The target is orotate phosphoribosyltransferase from a Gammaproteobacteria bacterium.

Target sequence: MYTRQQEFLEFAYVSGALKFGQFVLNSGRTSPYFLNTGNFSNGADLMKLSGFYADTIAQQFSSEFMLYGPAYKGIPLAAATAVSLNYNHNRSVPFAFDRKEAKDHGELGWIVGAPLTGDVVIVEDVITSGHSVEKAVDIIQKQGAHPMAVVISLDRMEKCVDSEQSAVQQVQERYDVDVLSVATFNDLLEFVDNMRELNDTSNLLKAYGKQFVVD

Starting minibinder sequence: GSEEYDRKLAKVKKVEPINYELSAEQYENLVEIEASEEALNKLLKKAGIDPDDVLDVKIQPVDDEDDDDAAVLVYRLKDKPEKAKILKLN

The predicted pose of the binder on its target:
């Protein structure tokens, strides 16, 4: 277990962010697991998470880019990822974020941080409906910048209710962006399969994947 | 713990049914967050459900791109204990 993916999943499991059991998803579907990335609310966990994000982005892109963190969960994550890119990869990138306020003056809300220019990597915790990505893409394009990619913690690879495609696949096609993830459902299967104490969980995950996960 | 989460639950503005049901086995296996019976009963009442008709109730967080505090309330009625119903909290 020496891949970045397996290290991340171990970190998530040990920290309690990754849990197994029965969980209701927003769709009403039940899942044998849940990854709660919104609970990385201390310095050590955020540093670890942002390190994985930075590694994922740096592995994919050697070109210049900046980060954009949609409010609210994306704000601390984008800032911490920018710090980790500098500390771990010697890449000092600008970052920006938005206000989630409903205070409309006919605008998309106020952008805080660096001006949105050039290639932009959107920093999210998850993609479910793709609505947050849609809003971020619109904001970035209206500022004259290019939404190049979205980075998330886990790609569940899960089919949308009435589709053979996952939300990640739909986002990539609809907005012509790369979606990067620290880990995928297939990585989760490998992680659980390598842990003897999780054998029953492994069987549940395999059955779940057969029913709901894209190839 | 539960007192902090109860404060968040008191701020819930909307409680909306999800048109999807769980079996009793799925319900019994659900992982839940600790919350007081009083807080959960207030949410049930907000959805027009009499707590005296409720067999049991659980609450879980969910991922929602539009709501960082999104959760679901899952409950069973005393007269229909074989099925569980889901309410989205906003």
């Amino acid at each position: 277990m020496y891949t970045r993916q397996q290290e991340f999943l171990e970190f998530a499991y040990v920290s309690g962010a990754l849990k197994f059991g029965q969980f209701v998803l927003n769709s009403g579907r039940t899942s044998p697991y849940f990854l709660n990335t919104g609970n990385f609310s201390n310095g050590a966990d955020l540093m670890k998470l942002s390190g994985f994000y930075a590694d994922t982005i740096a592995q994919q892109f050697s070109s210049e880019f900046m980060l954009y963190g949609p409010a609210y969960k994306g704000i601390p994550l984008a800032a911490a990822t920018a710090v980790s890119l500098n500390y771990n990869h010697n890449r000092s990138v600008p970052f920006a974020f938005d206000r989630k306020e409903a205070k409309d003056h006919g605008e998309l809300g106020w952008i805080v941080g660096a001006p949105l220019t050039g290639d932009v990597v959107i920093v999210e915790d998850v993609i479910t409906s793709g609505h947050s990505v849609e809003k971020a893409v619109d904001i970035i394009q209206k500022q004259g910048a290019h939404p190049m990619a979205v980075v998330i913690s886990l790609d569940r690879m899960e089919k949308c209710v009435d589709s053979e495609q996952s939300a990640v696949q739909q986002v990539q096609e609809r907005y012509d962006v790369d979606v990067l993830s620290v880990a995928t459902f297939n990585d989760l299967l490998e992680f659980v399969d390598n842990m003897r104490e999780l054998n029953d969980t492994s069987n549940l995950l395999k059955a779940y994947g057969k029913q709901f996960v894209v190839d | 713990g539960s007192e902090e989460y109860d404060r968040k639950l008191a701020k819930v503005k909307k409680v909306e049914p999800i048109n999807y049901e769980l079996s009793a086995e799925q319900y019994e296996n659900l992982v839940e967050i600790e919350a007081s019976e009083e807080a959960l009963n207030k949410l049930l009442k907000k959805a027009g459900i009499d707590p005296d008709d409720v067999l049991d109730v659980k609450i879980q967080p969910v991922d929602d791109e539009d709501d960082d505090d999104a959760a679901v309330l899952v409950y069973r009625l005393k007269d229909k204990p074989e099925k569980a119903k889901i309410l989205k909290l906003n």

All structures and binding changes described here are computational predictions, not experimental observations.

## Round 1: Tyr20 and Glu65

With leucine in place of both Tyr20 and Glu65, the binder is predicted to bind worse than the starting design. Originally, Tyr20 rests against target Gly28, while Glu65 hydrogen-bonds to the target backbone from Thr128 to Ser132. Leucine's side chain cannot form such bonds, a plausible cost, but the mutant has no reliable pose and the two effects cannot be separated.

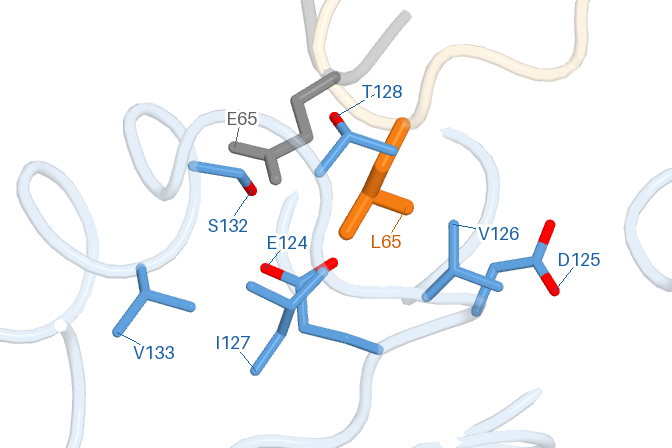
Leucine (orange) in place of binder Glu65 (gray), with target residues in blue, including Thr128 and Ser132. The close-ups each come from a single predicted structure, whose polar contacts are dashed; the text goes by what most predictions agree on, which may be fewer bonds.

## Round 2: Gln26

Asparagine in place of Gln26 leaves predicted binding about the same. Glutamine, on the binder's second helix, only grazes target Gln22 and Thr30, whereas asparagine hydrogen-bonds to Gln22. Binder Glu65 meanwhile loses contact with target Ile127, perhaps offsetting the gain. The starting design stays.

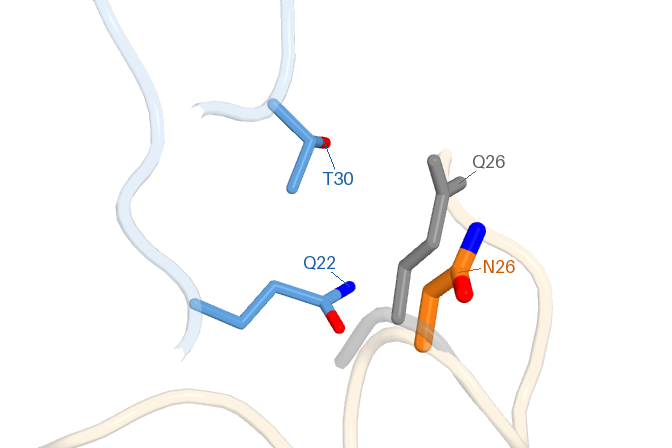
Asparagine in place of binder Gln26, beside target Gln22 and Thr30.

## Round 3: Tyr20 and Ile59

A binder with lysine in place of Tyr20 and tyrosine in place of Ile59 is predicted to bind better, becoming the best design so far. Lys20 still touches target Gly28, and position 59, on the second strand, has no consistent target contact before or after. Binder Val62, Asp63 and Asp64 all gain contacts with target Asn26, suggesting a better-seated loop, though neither mutation can be credited alone.

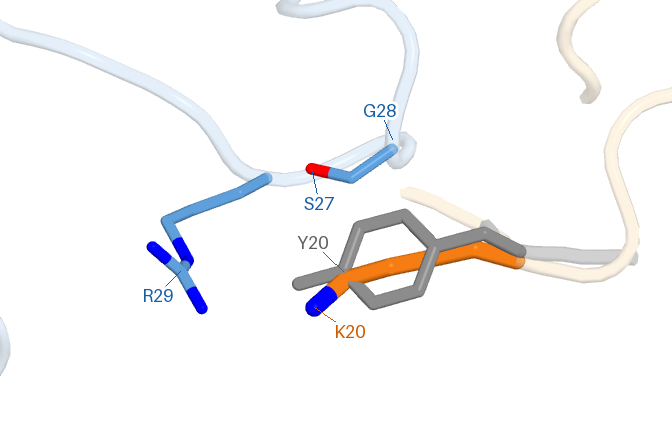
Lysine in place of binder Tyr20, near target Ser27, Gly28 and Arg29.

## Round 4: Asp63 and Lys88

Put lysine in place of Asp63 and tyrosine in place of Lys88, and the design is predicted to bind far worse than the best design so far. Both original residues hydrogen-bond to target Asn26, Asp63 through its backbone. Asp63 also lies near target Asp125, so a positive charge might seem suitable, but no dependable pose emerges to show which mutation does the damage.

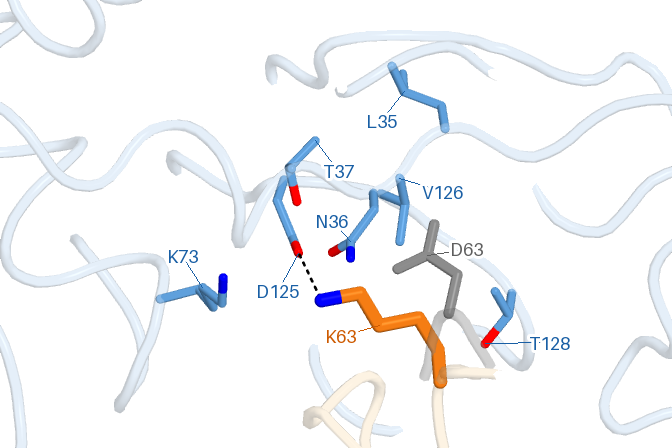
Lysine in place of binder Asp63, with target Lys73, Asp125 and Val126.

## Round 5: Asp68

Predicted binding is essentially unchanged with asparagine in place of Asp68, and the mutation is not kept. This binder loop residue gives up a salt bridge to target Lys73, but stays against that lysine and gains a hydrogen bond to target Asn39. The charge itself therefore seems dispensable.

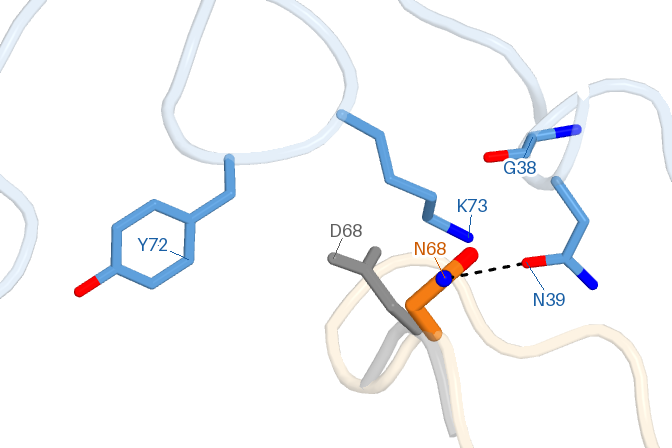
Asparagine in place of binder Asp68, near target Asn39 and Lys73.

## Round 6: Asn19

With aspartate in place of Asn19, the design is predicted to bind better, so this mutation joins Lys20 and Tyr59. Neither side chain at this loop position holds a steady target contact, and binder Asp63 loses its backbone hydrogen bond to target Asn26. The contacts do not explain the gain.

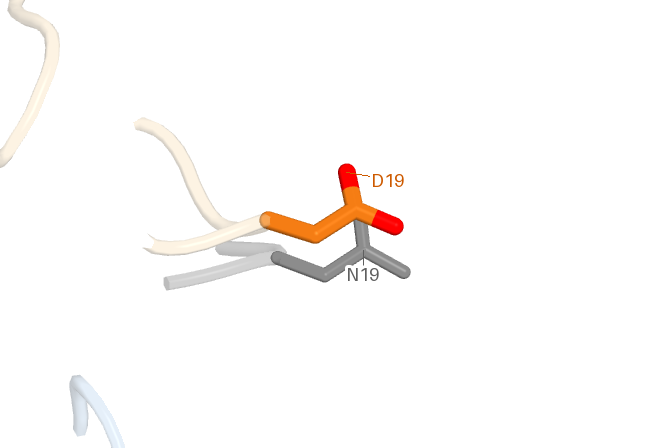
Aspartate in place of binder Asn19, with no target residue close enough to show.

## Round 7: Glu65 and Ile86

Histidine in place of Glu65, together with asparagine in place of Ile86, gives a design predicted to bind much worse. The pair removes the carboxylate that engages target Thr128 through Ser132 and a hydrophobic side chain lying against target Val24. Either loss could matter, and the mutant cannot be placed with confidence.

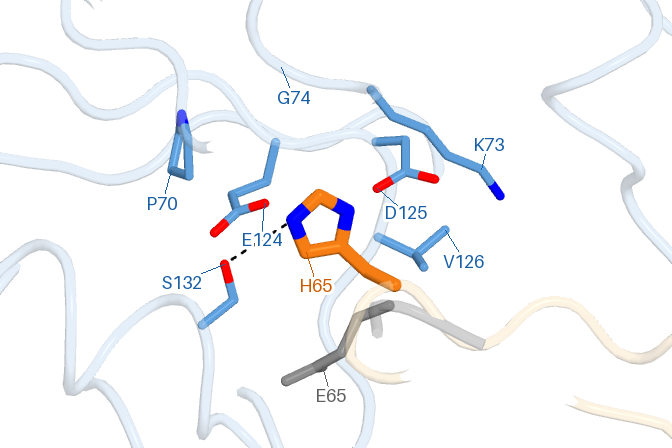
Histidine in place of binder Glu65, with target Lys73, Asp125 and Ser132.

## Round 8: Gln60

The variant with valine in place of Gln60 is predicted to bind far worse. From the binder's second strand, glutamine hydrogen-bonds to the backbone of target Gln22 and Val24 and leans on Phe23. Valine has neither the reach nor the amide, which probably explains the loss, although its own pose is uncertain.

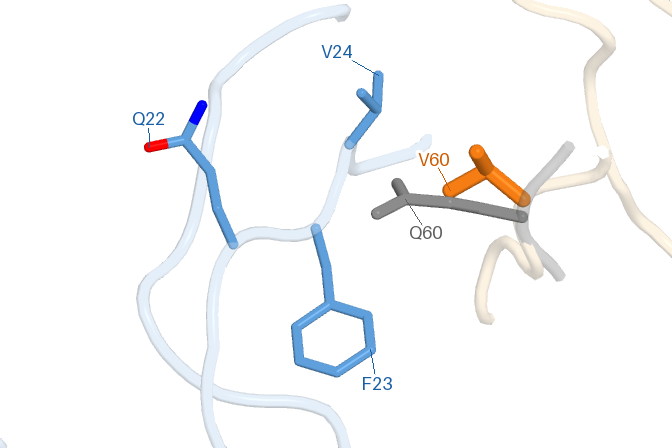
Valine in place of binder Gln60, beside target Gln22, Phe23 and Val24.

## Round 9: Asp63

The variant with valine in place of Asp63 is predicted to bind better and becomes the best design so far. Aspartate touches target Val126 but sits near the like-charged Asp125. Valine keeps the Val126 contact and adds target Phe34 and Asn36. Relief of repulsion and better nonpolar packing probably both contribute.

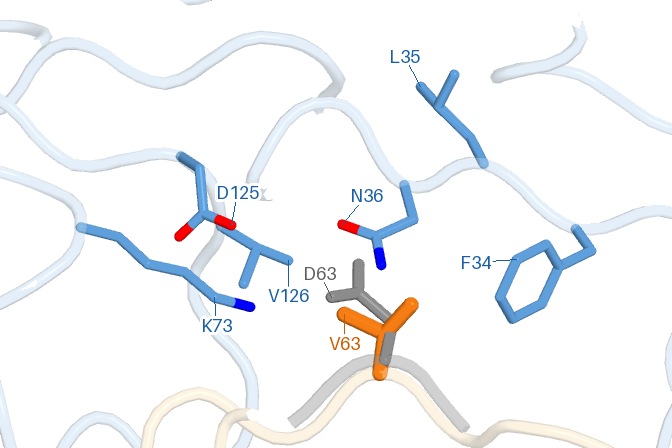
Valine in place of binder Asp63, among target Phe34, Asn36, Asp125 and Val126.

## Round 10: Asp68

With glutamine in place of Asp68, the binder is predicted to bind much worse. The salt bridge to target Lys73 disappears, leaving only glancing contacts with target Ala71, Tyr72, Lys73 and Lys100. Hydrogen bonds from binder Asp64 and Glu65 also rearrange. Since asparagine is tolerated in round 5, extra length without a replacement hydrogen bond is a likelier cause than lost charge alone.

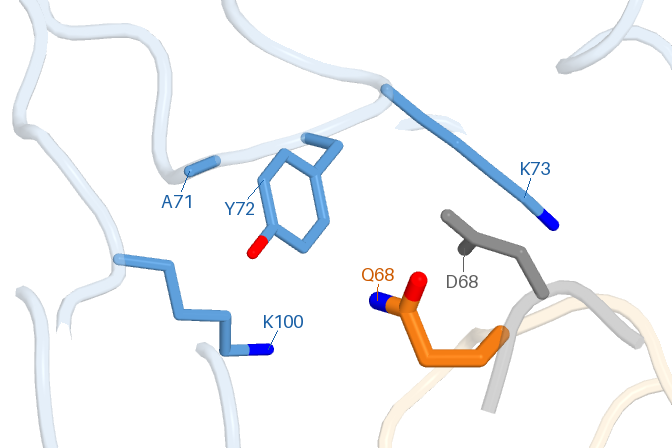
Glutamine in place of binder Asp68, near target Ala71, Tyr72, Lys73 and Lys100.

## Round 11: Lys20 and Leu30

Asparagine in place of Lys20 plus methionine in place of Leu30 yields a binder predicted to bind worse. Asn20 trades packing against target Gly28 for a hydrogen bond to its backbone. Met30 keeps leucine's contact with target Val24 but loses Gln22. Reduced packing may be responsible, at either position.

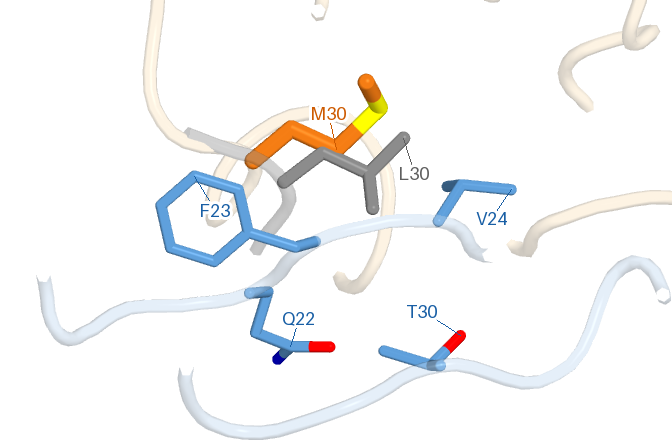
Methionine in place of binder Leu30, near target Gln22 and Val24.

## Round 12: Val31

A design carrying leucine in place of Val31 is predicted to bind far worse. The backbone hydrogen bond with target Gln22 and the contact with Phe23 survive, but contact with Gly21 goes. Binder Gln60 also loses its bond to target Gln22, and binder Pro61 leaves target Phe34. Despite some new packing nearby, the larger side chain appears to shift the interface.

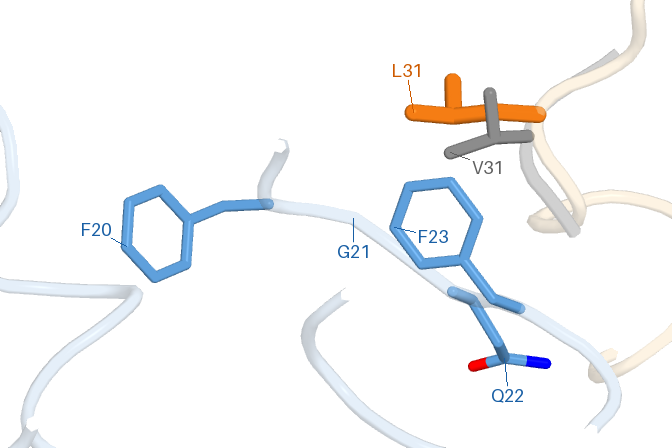
Leucine in place of binder Val31, beside target Gly21, Gln22 and Phe23.

## Round 13: Val63

With phenylalanine in place of Val63, the design is predicted to bind much worse. The ring reaches target Asp125 and Thr128 but gives up Phe34, while binder Glu65 and Asp66 lose hydrogen bonds to target Thr128 and Ser129, respectively. Its bulk probably unsettles the rest of the loop.

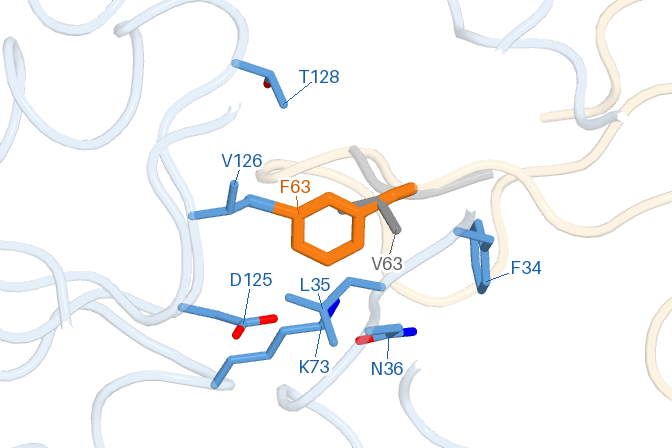
Phenylalanine in place of binder Val63, among target Phe34, Asn36, Val126 and Thr128.

## Round 14: Glu65

Put valine in place of Glu65, and the binder is predicted to bind far worse. Glutamate's entire hydrogen-bond network with target Thr128 through Ser132 vanishes, and valine lies against target Asn26 instead. That network sits where a target loop enters a helix, a setting whose free backbone NH groups typically welcome an anion. This single mutation points to the carboxylate as an anchor.

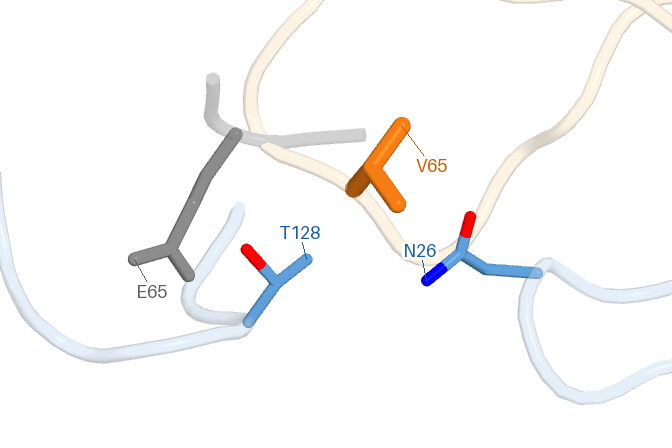
Valine in place of binder Glu65, with the old binder overlaid on the new pose near target Asn26 and Thr128.

## Round 15: Gln60

Leucine in place of Gln60 produces a design predicted to bind worse. It merely brushes target Gln22, Phe23 and Val24, without glutamine's hydrogen bonds, and binder Ile86 loses contact with target Val24. The penalty is milder than valine's, but both results suggest that this exposed backbone needs a polar partner.

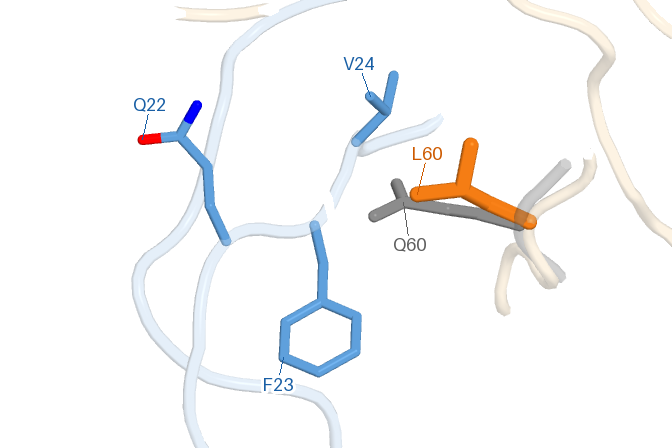
Leucine in place of binder Gln60, beside target Gln22, Phe23 and Val24.

## Round 16: Pro61 and Val72

With valine in place of Pro61 and glutamate in place of Val72, the binder is predicted to bind far worse. The original strand residues rest on target Phe34 and Val24, respectively, and the mutant gives no trustworthy pose. Losing proline's rigidity or putting a charge against a nonpolar surface could each be at fault.

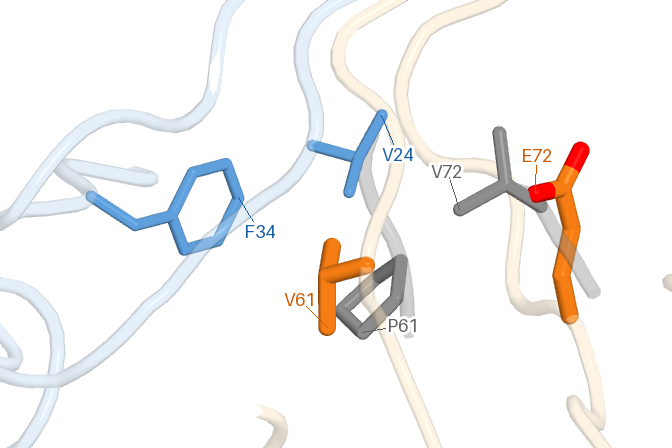
Valine in place of binder Pro61 and glutamate in place of binder Val72, with target Val24 and Phe34.

## Round 17: Lys88

Glutamine in place of Lys88 makes little difference to predicted binding, so lysine stays. Both hydrogen-bond to target Asn26 from the binder's fourth strand, suggesting that a neutral polar side chain serves about as well as a charged one.

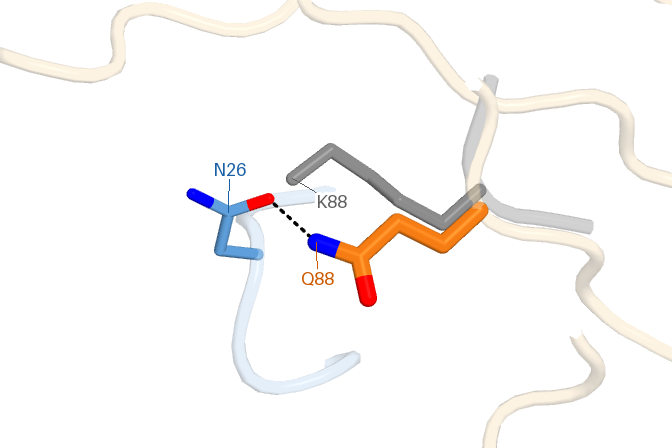
Glutamine in place of binder Lys88, beside target Asn26.

## The resulting design

The best design overall carries Asp19, Lys20, Tyr59 and Val63. It is predicted to bind far better than the starting design, with a confidently modelled interface.

Final sequence: GSEEYDRKLAKVKKVEPIDKELSAEQYENLVEIEASEEALNKLLKKAGIDPDDVLDVKYQPVVDEDDDDAAVLVYRLKDKPEKAKILKLN

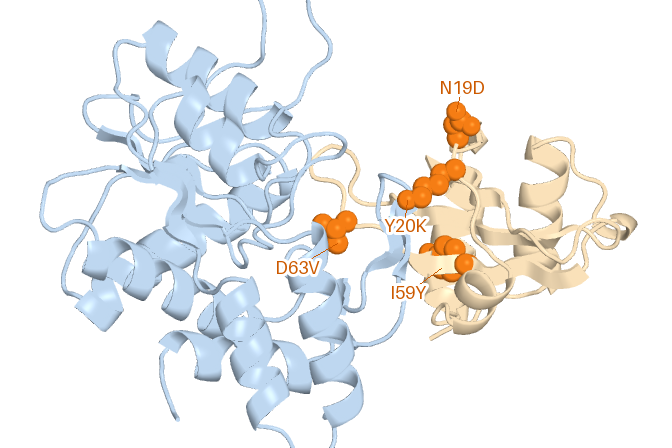
The final complex, with the target in pale blue, the binder in pale orange and the mutated side chains as orange spheres.

## What this target wants

The predictions favor polar side chains aimed at exposed target backbone: binder Glu65 at Thr128 through Ser132, and binder Gln60 at Gln22 and Val24. Around these, they favor compact nonpolar residues, with binder Val31 against target Gly21 and Phe23, and binder Val63 against target Phe34, Asn36 and Val126. Binder Leu30, Val72 and Ile86 cover target Val24, and binder Pro61 meets target Phe34, though none is tested alone. Binder position 68 suits a short aspartate or asparagine beside target Lys73, while position 88 accepts lysine or glutamine as a partner for target Asn26.

On the binder, the predictions argue against nonpolar replacements at 60 or 65, extra bulk at 31 or 63, a longer amide at 68, and a negative charge at 63 next to target Asp125.